# Tuning a minibinder against a response regulator receiver protein

The starting design was a helical, 67-residue minibinder that laid its second and third helices against a response regulator receiver protein from Oleidesulfovibrio. The structures and binding effects described here, however plausible, were computed rather than measured.

Target: MATILIADDDPVTRTTLSIMLEDEDHEVYEAADSAETLDLLETTEPHVVFMDMVLPDCEAGEGITRVRRAAPAVTIIAMTGQPDTARFSAMARDAGCKECLIKPFEKNRVLALTRKVLAARGHKV

Starting binder: MSPEERRGLEEVTRMYEEAKASGKQFSDAELRELFREMLRRITPAELIAVAQRYFRDLLEEARRQAQ

The binder's Phe35, Leu39 and Ile48 covered a largely nonpolar helical face of the target that included Val12, Thr15, Thr16 and Ile19. Salt bridges flanked this patch: binder Arg32 and Arg36 both reached target Glu22, while binder Arg56 paired with target Asp10. Each mutant was compared with its parent, the best design up to that point.

## 1. L47N

Think of L47N as a large predicted upgrade to binding. On the binder's third helix, Leu47 had only grazed target Val12 and Thr16, and Asn47 made no lasting contact. The binder shifted, however, bringing its Arg32 against target Thr15 and Ile19, while its Phe35 traded target Val12 for Thr16. The benefit may have come from this reseating. The mutant became the parent.

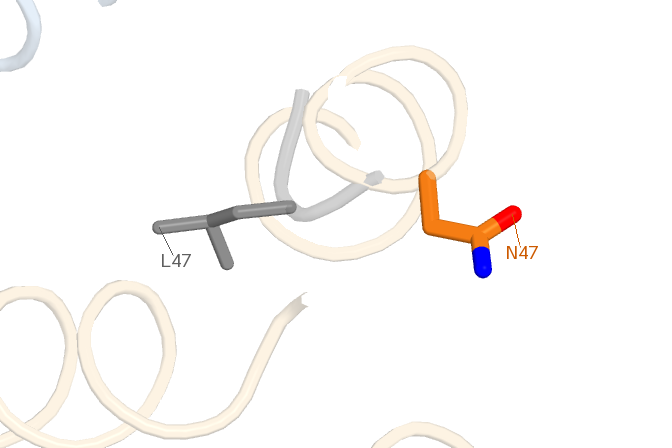
L47N, with the old binder laid onto the new pose, the old side chain gray and the new one orange; target residues, blue in other close-ups, are too distant to appear. Dashes in these pictures mark polar contacts in a single prediction; the text counts only contacts that most of the models share.

## 2. F35Y

The change was F35Y, and the predicted hold on the target was neither tighter nor looser. On the second helix, Tyr35 kept phenylalanine's packing against target Thr15, Thr16 and Ile19 and added a hydrogen bond to Thr16. That bond may only have repaid the cost of taking a hydroxyl out of water. Phe35 stayed.

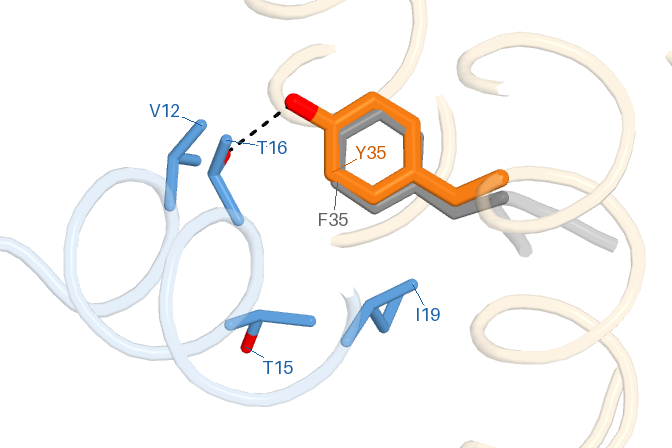
F35Y beside target Val12, Thr15, Thr16 and Ile19.

## 3. R56N

When R56N went into the binder, predicted affinity fell. Asn56 still touched target Val12 from the third helix, but arginine's salt bridge to target Asp10 was gone. A short, neutral side chain probably suited this acidic neighborhood less well than a long, positive one.

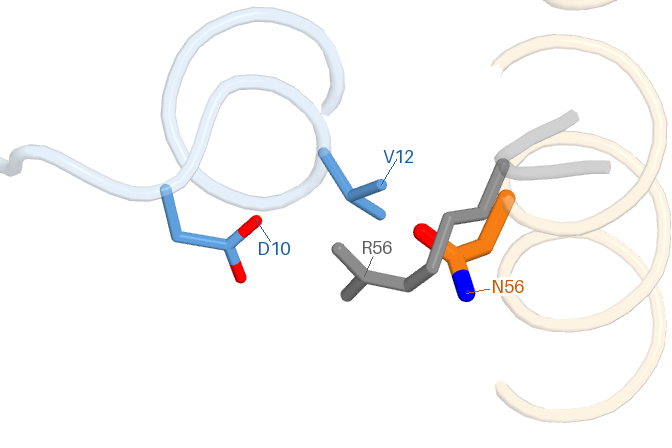
R56N with target Asp10 and Val12.

## 4. F35N

The call for F35N was that predicted binding went sharply down. Where the ring had spanned target Thr15, Thr16 and Ile19, asparagine reached only Ile19. Binder Gln52 also lost its hydrogen bond to target Thr16. The small amide seemed a poor cover for the middle of the patch.

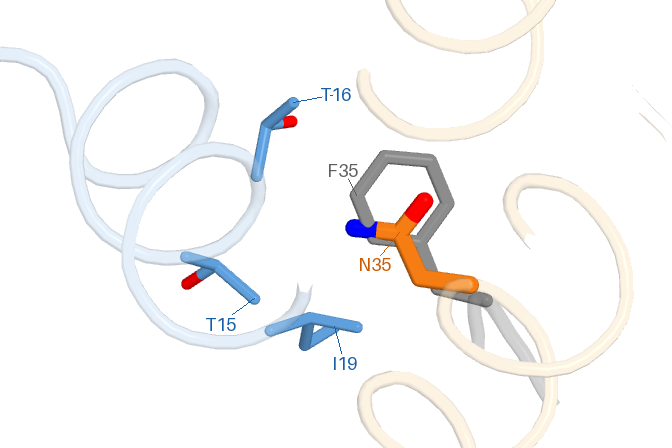
F35N with target Thr15, Thr16 and Ile19.

## 5. F35Q

F35Q went down as strongly unfavorable for computed binding. Glutamine preserved packing against target Thr15 and Ile19 and formed hydrogen bonds to Thr15 and Thr16. Threonine offers a methyl group as well as a hydroxyl, and here a broad aromatic surface apparently mattered more than polar partners.

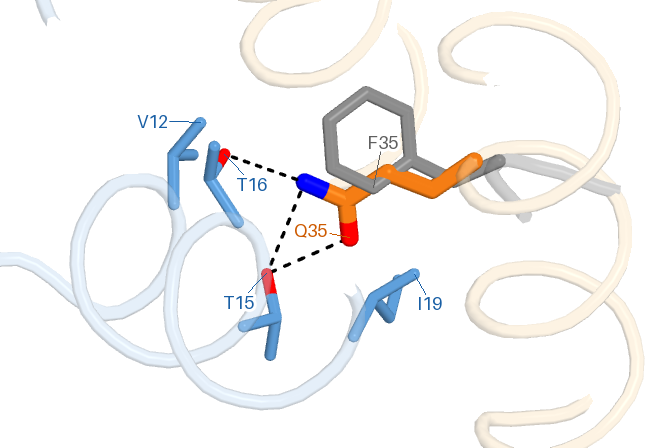
F35Q near target Val12, Thr15, Thr16 and Ile19.

## 6. F55D

With F55D, the binder was predicted to hold the target far less firmly. Phe55, on the third helix, had rested against target Val12 and Thr15. The mutant could not be placed reliably, so its contacts were unknown. Putting a small, charged group against nonpolar surface was a likely cost.

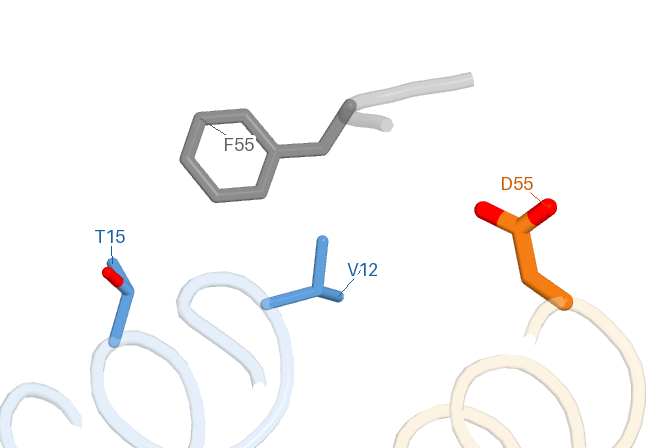
F55D laid onto the parent's pose, with target Val12 and Thr15.

## 7. F55Q and R56E

F55Q with R56E amounted to a large downgrade in modelled binding. Again, no trustworthy arrangement emerged. The pair removed the ring that had covered target Val12 and Thr15 and reversed the charge facing target Asp10. Lost packing and repulsion were both plausible causes, but their shares could not be separated.

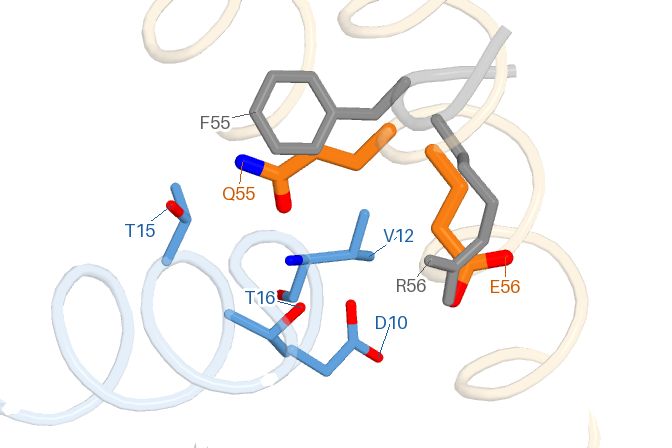
F55Q and R56E laid onto the parent's pose, with target Asp10, Val12, Thr15 and Thr16.

## 8. F55M

Changing to F55M left the expected hold about the same. Methionine only brushed target Val12, where the ring had covered both Val12 and Thr15. Elsewhere, binder Phe35, Leu39 and Ala45 picked up target Val12, Thr16 and Phe105, respectively, which may have compensated. The parent was retained.

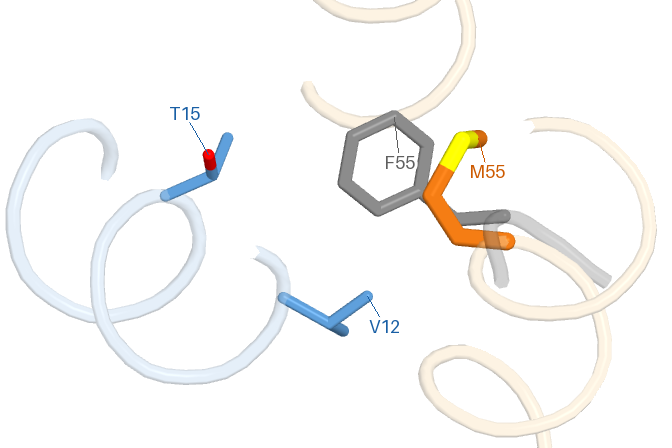
F55M beside target Val12 and Thr15.

## 9. Q52H

Once Q52H was introduced, computed affinity dropped steeply. Like glutamine, histidine at this third-helix position touched target Val12 and hydrogen-bonded to Thr16. Binder Arg32 left target Thr15 and binder Leu39 gained target Thr16, but the contacts did not explain so large a loss.

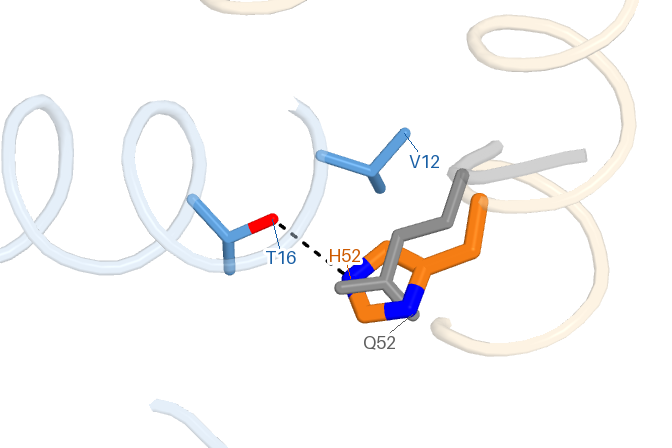
Q52H with target Val12 and Thr16.

## 10. F55Y

For F55Y, the prediction was that binding went up. Tyrosine kept the ring's contacts with target Val12 and Thr15. Binder Leu39 and Ile48 gained packing against target Thr16 and Glu106, respectively, while binder Leu59 left target Pro11. The hydroxyl had no evident bonding partner on the target, so a subtle change in fit may have been responsible. This mutant became the parent.

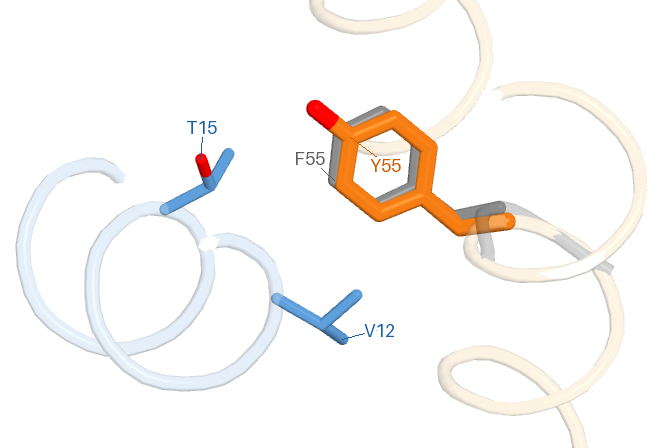
F55Y beside target Val12 and Thr15.

## 11. R40K and P44S

R40K with P44S registered as favorable for predicted binding. On the second helix, residue 40 swapped a glancing contact with target Asp23 for one with Lys107. In the following binder loop, Pro44 had skimmed target Glu106, and Ser44 skimmed Phe105 as well.

The clearer change was nearby, where binder Leu39, Ile42 and Thr43 gained backbone hydrogen bonds with target Lys107. Perhaps the binder's loop settled more comfortably, though neither mutation could be credited alone. Both were carried forward.

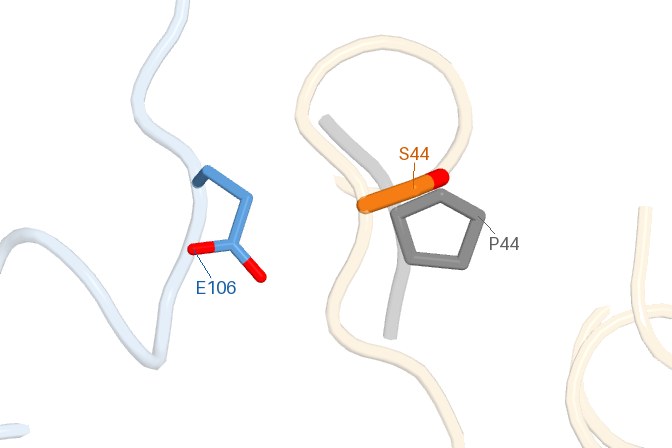
P44S with target Glu106.

## 12. A45F and A49V

Think of A45F with A49V as a predicted downgrade. On the third helix, Phe45 added target Phe105 to alanine's contacts with Pro104 and Glu106, while Val49 stayed against target Pro104. Binder Ile42 lost its backbone hydrogen bond to target Lys107. The combined bulk may have disturbed the fit against this target loop.

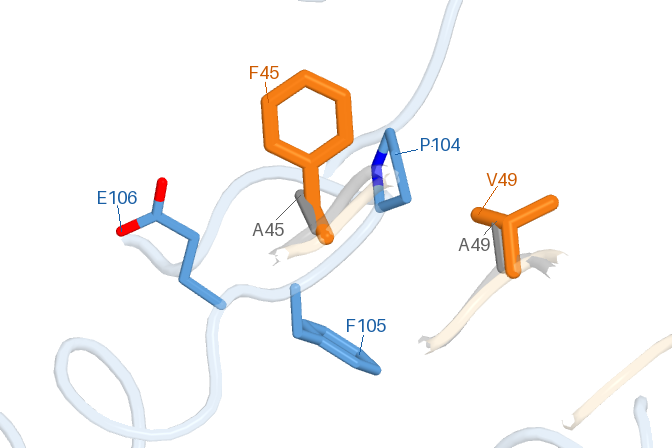
A45F and A49V with target Pro104, Phe105 and Glu106.

## 13. I48N

The mutation was I48N, and the modelled hold was looser. Ile48 had nestled against target Met20 and Lys107, whereas asparagine only grazed Thr16, Met20 and Phe105. Hydrogen bonds from binder Ile42 to target Lys107 and binder Gln52 to target Thr16 also disappeared. Isoleucine's nonpolar bulk probably helped seat its neighbors.

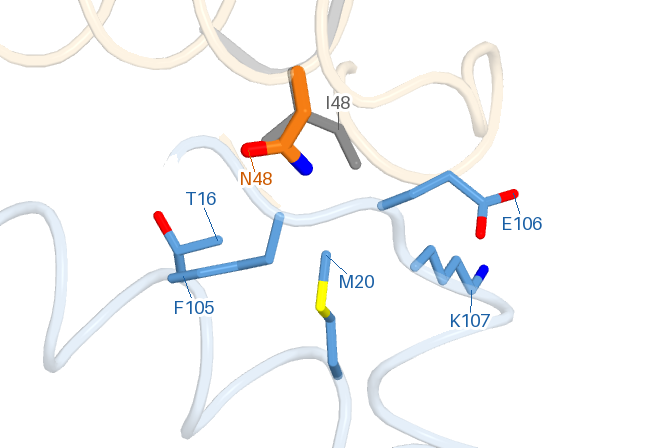
I48N among target Thr16, Met20, Phe105, Glu106 and Lys107.

## 14. L39F and R56K

Putting L39F and R56K into the binder lowered predicted affinity greatly. On the second helix, Phe39 kept leucine's contacts with target Thr16, Ile19 and Lys107 and added Met20. Lys56 still touched target Val12 but lacked the salt bridge to Asp10. Crowding by the ring was one possibility, though this mutant alone could not assign blame.

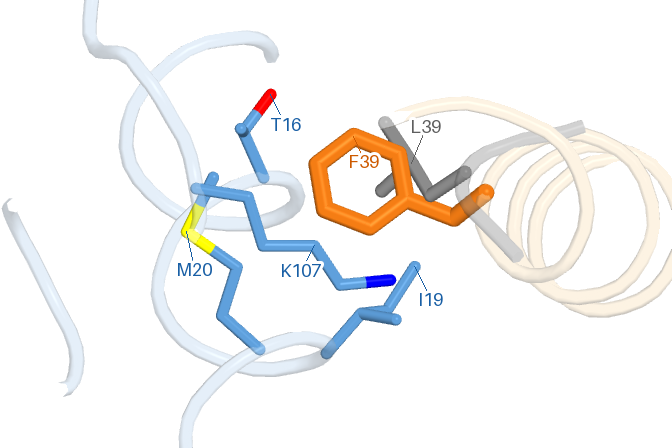
L39F with target Thr16, Ile19, Met20 and Lys107.

## 15. L59V

The call for L59V was that computed binding stayed flat. Farther along the third helix, Leu59 had been only in light contact with target Val12, and the shorter valine made no stable contact. There was apparently little to lose, and the parent stood.

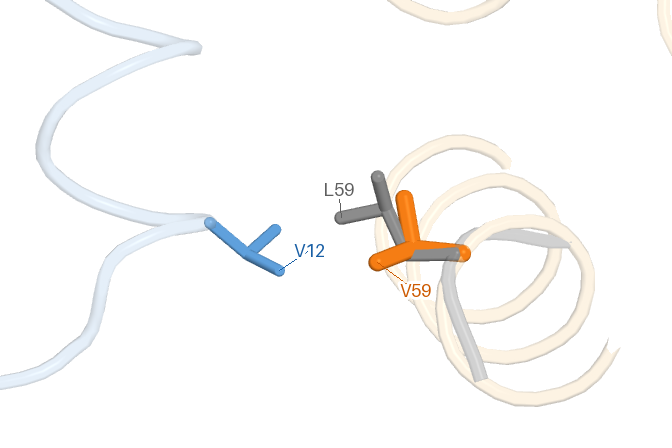
L59V near target Val12.

## 16. L39I

L39I came out neutral for predicted binding. Isoleucine exchanged target Thr16 for Met20, keeping Ile19 and the backbone hydrogen bond to Lys107. A similarly sized aliphatic side chain seemed to serve equally well, and Leu39 stayed.

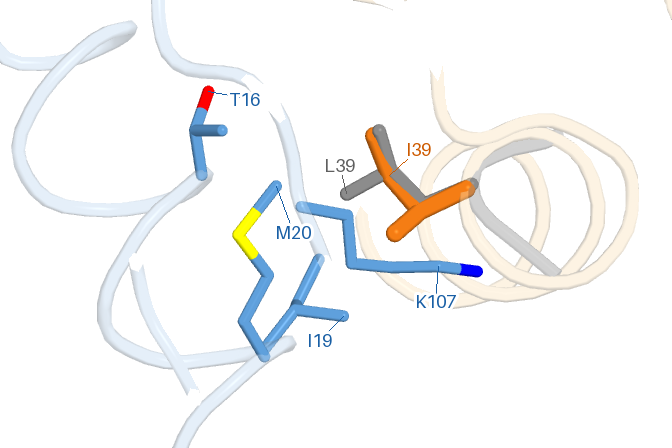
L39I with target Thr16, Ile19, Met20 and Lys107.

## 17. R56K

With R56K alone, the binder was expected to hold the target about as firmly. Lysine kept target Val12 but lost the salt bridge to Asp10. Since asparagine had fared worse, length or positive charge probably mattered more than that particular bridge. The result also implicated L39F, alone or in combination, in mutant 14's decline. Arg56 was retained.

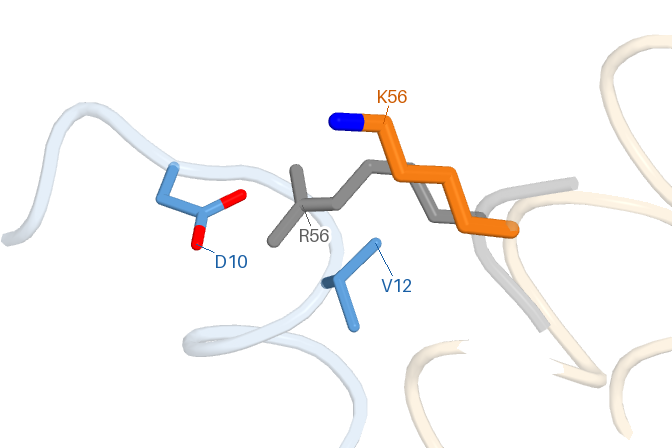
R56K with target Asp10 and Val12.

## What this target wants from a binder

The best design was mutant 11, which carried R40K, P44S, L47N and F55Y and was predicted to bind far better than the starting design.

Final binder: MSPEERRGLEEVTRMYEEAKASGKQFSDAELRELFREMLKRITSAENIAVAQRYYRDLLEEARRQAQ

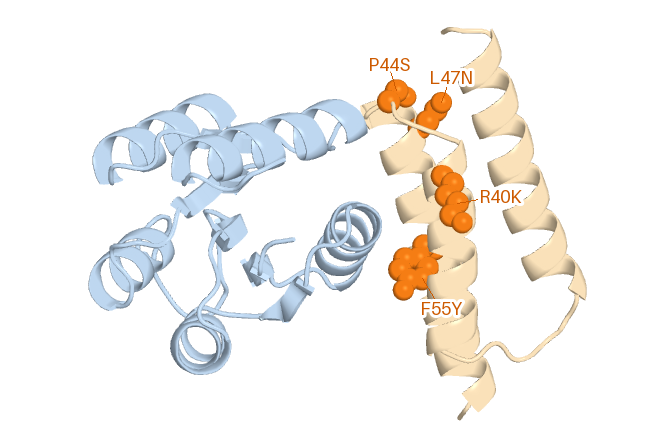
The final complex, with the target pale blue, the binder pale orange and the side chains that differ from the start as orange spheres.

The predictions favored broad, largely nonpolar cover over target Val12, Thr15, Thr16, Ile19 and Met20. On the binder, that meant an aromatic ring at 35, leucine or isoleucine at 39, isoleucine at 48 and preferably tyrosine at 55, ahead of phenylalanine or methionine.

Around that core, they favored glutamine at binder position 52 and a long, positive side chain at 56, near target Asp10. Binder Arg32 and Arg36 supplied salt bridges to the target's Glu22 and Asp23 region, though neither was varied. Asn47 seemed to help indirectly, and Lys40 with Ser44 accompanied backbone hydrogen bonds to target Lys107.

The predictions argued against amides at binder positions 35 and 48, aspartate at 55, asparagine at 56, histidine at 52, added bulk at 45 and 49 together, and probably a ring at 39. Extra contacts alone did not guarantee better predicted binding.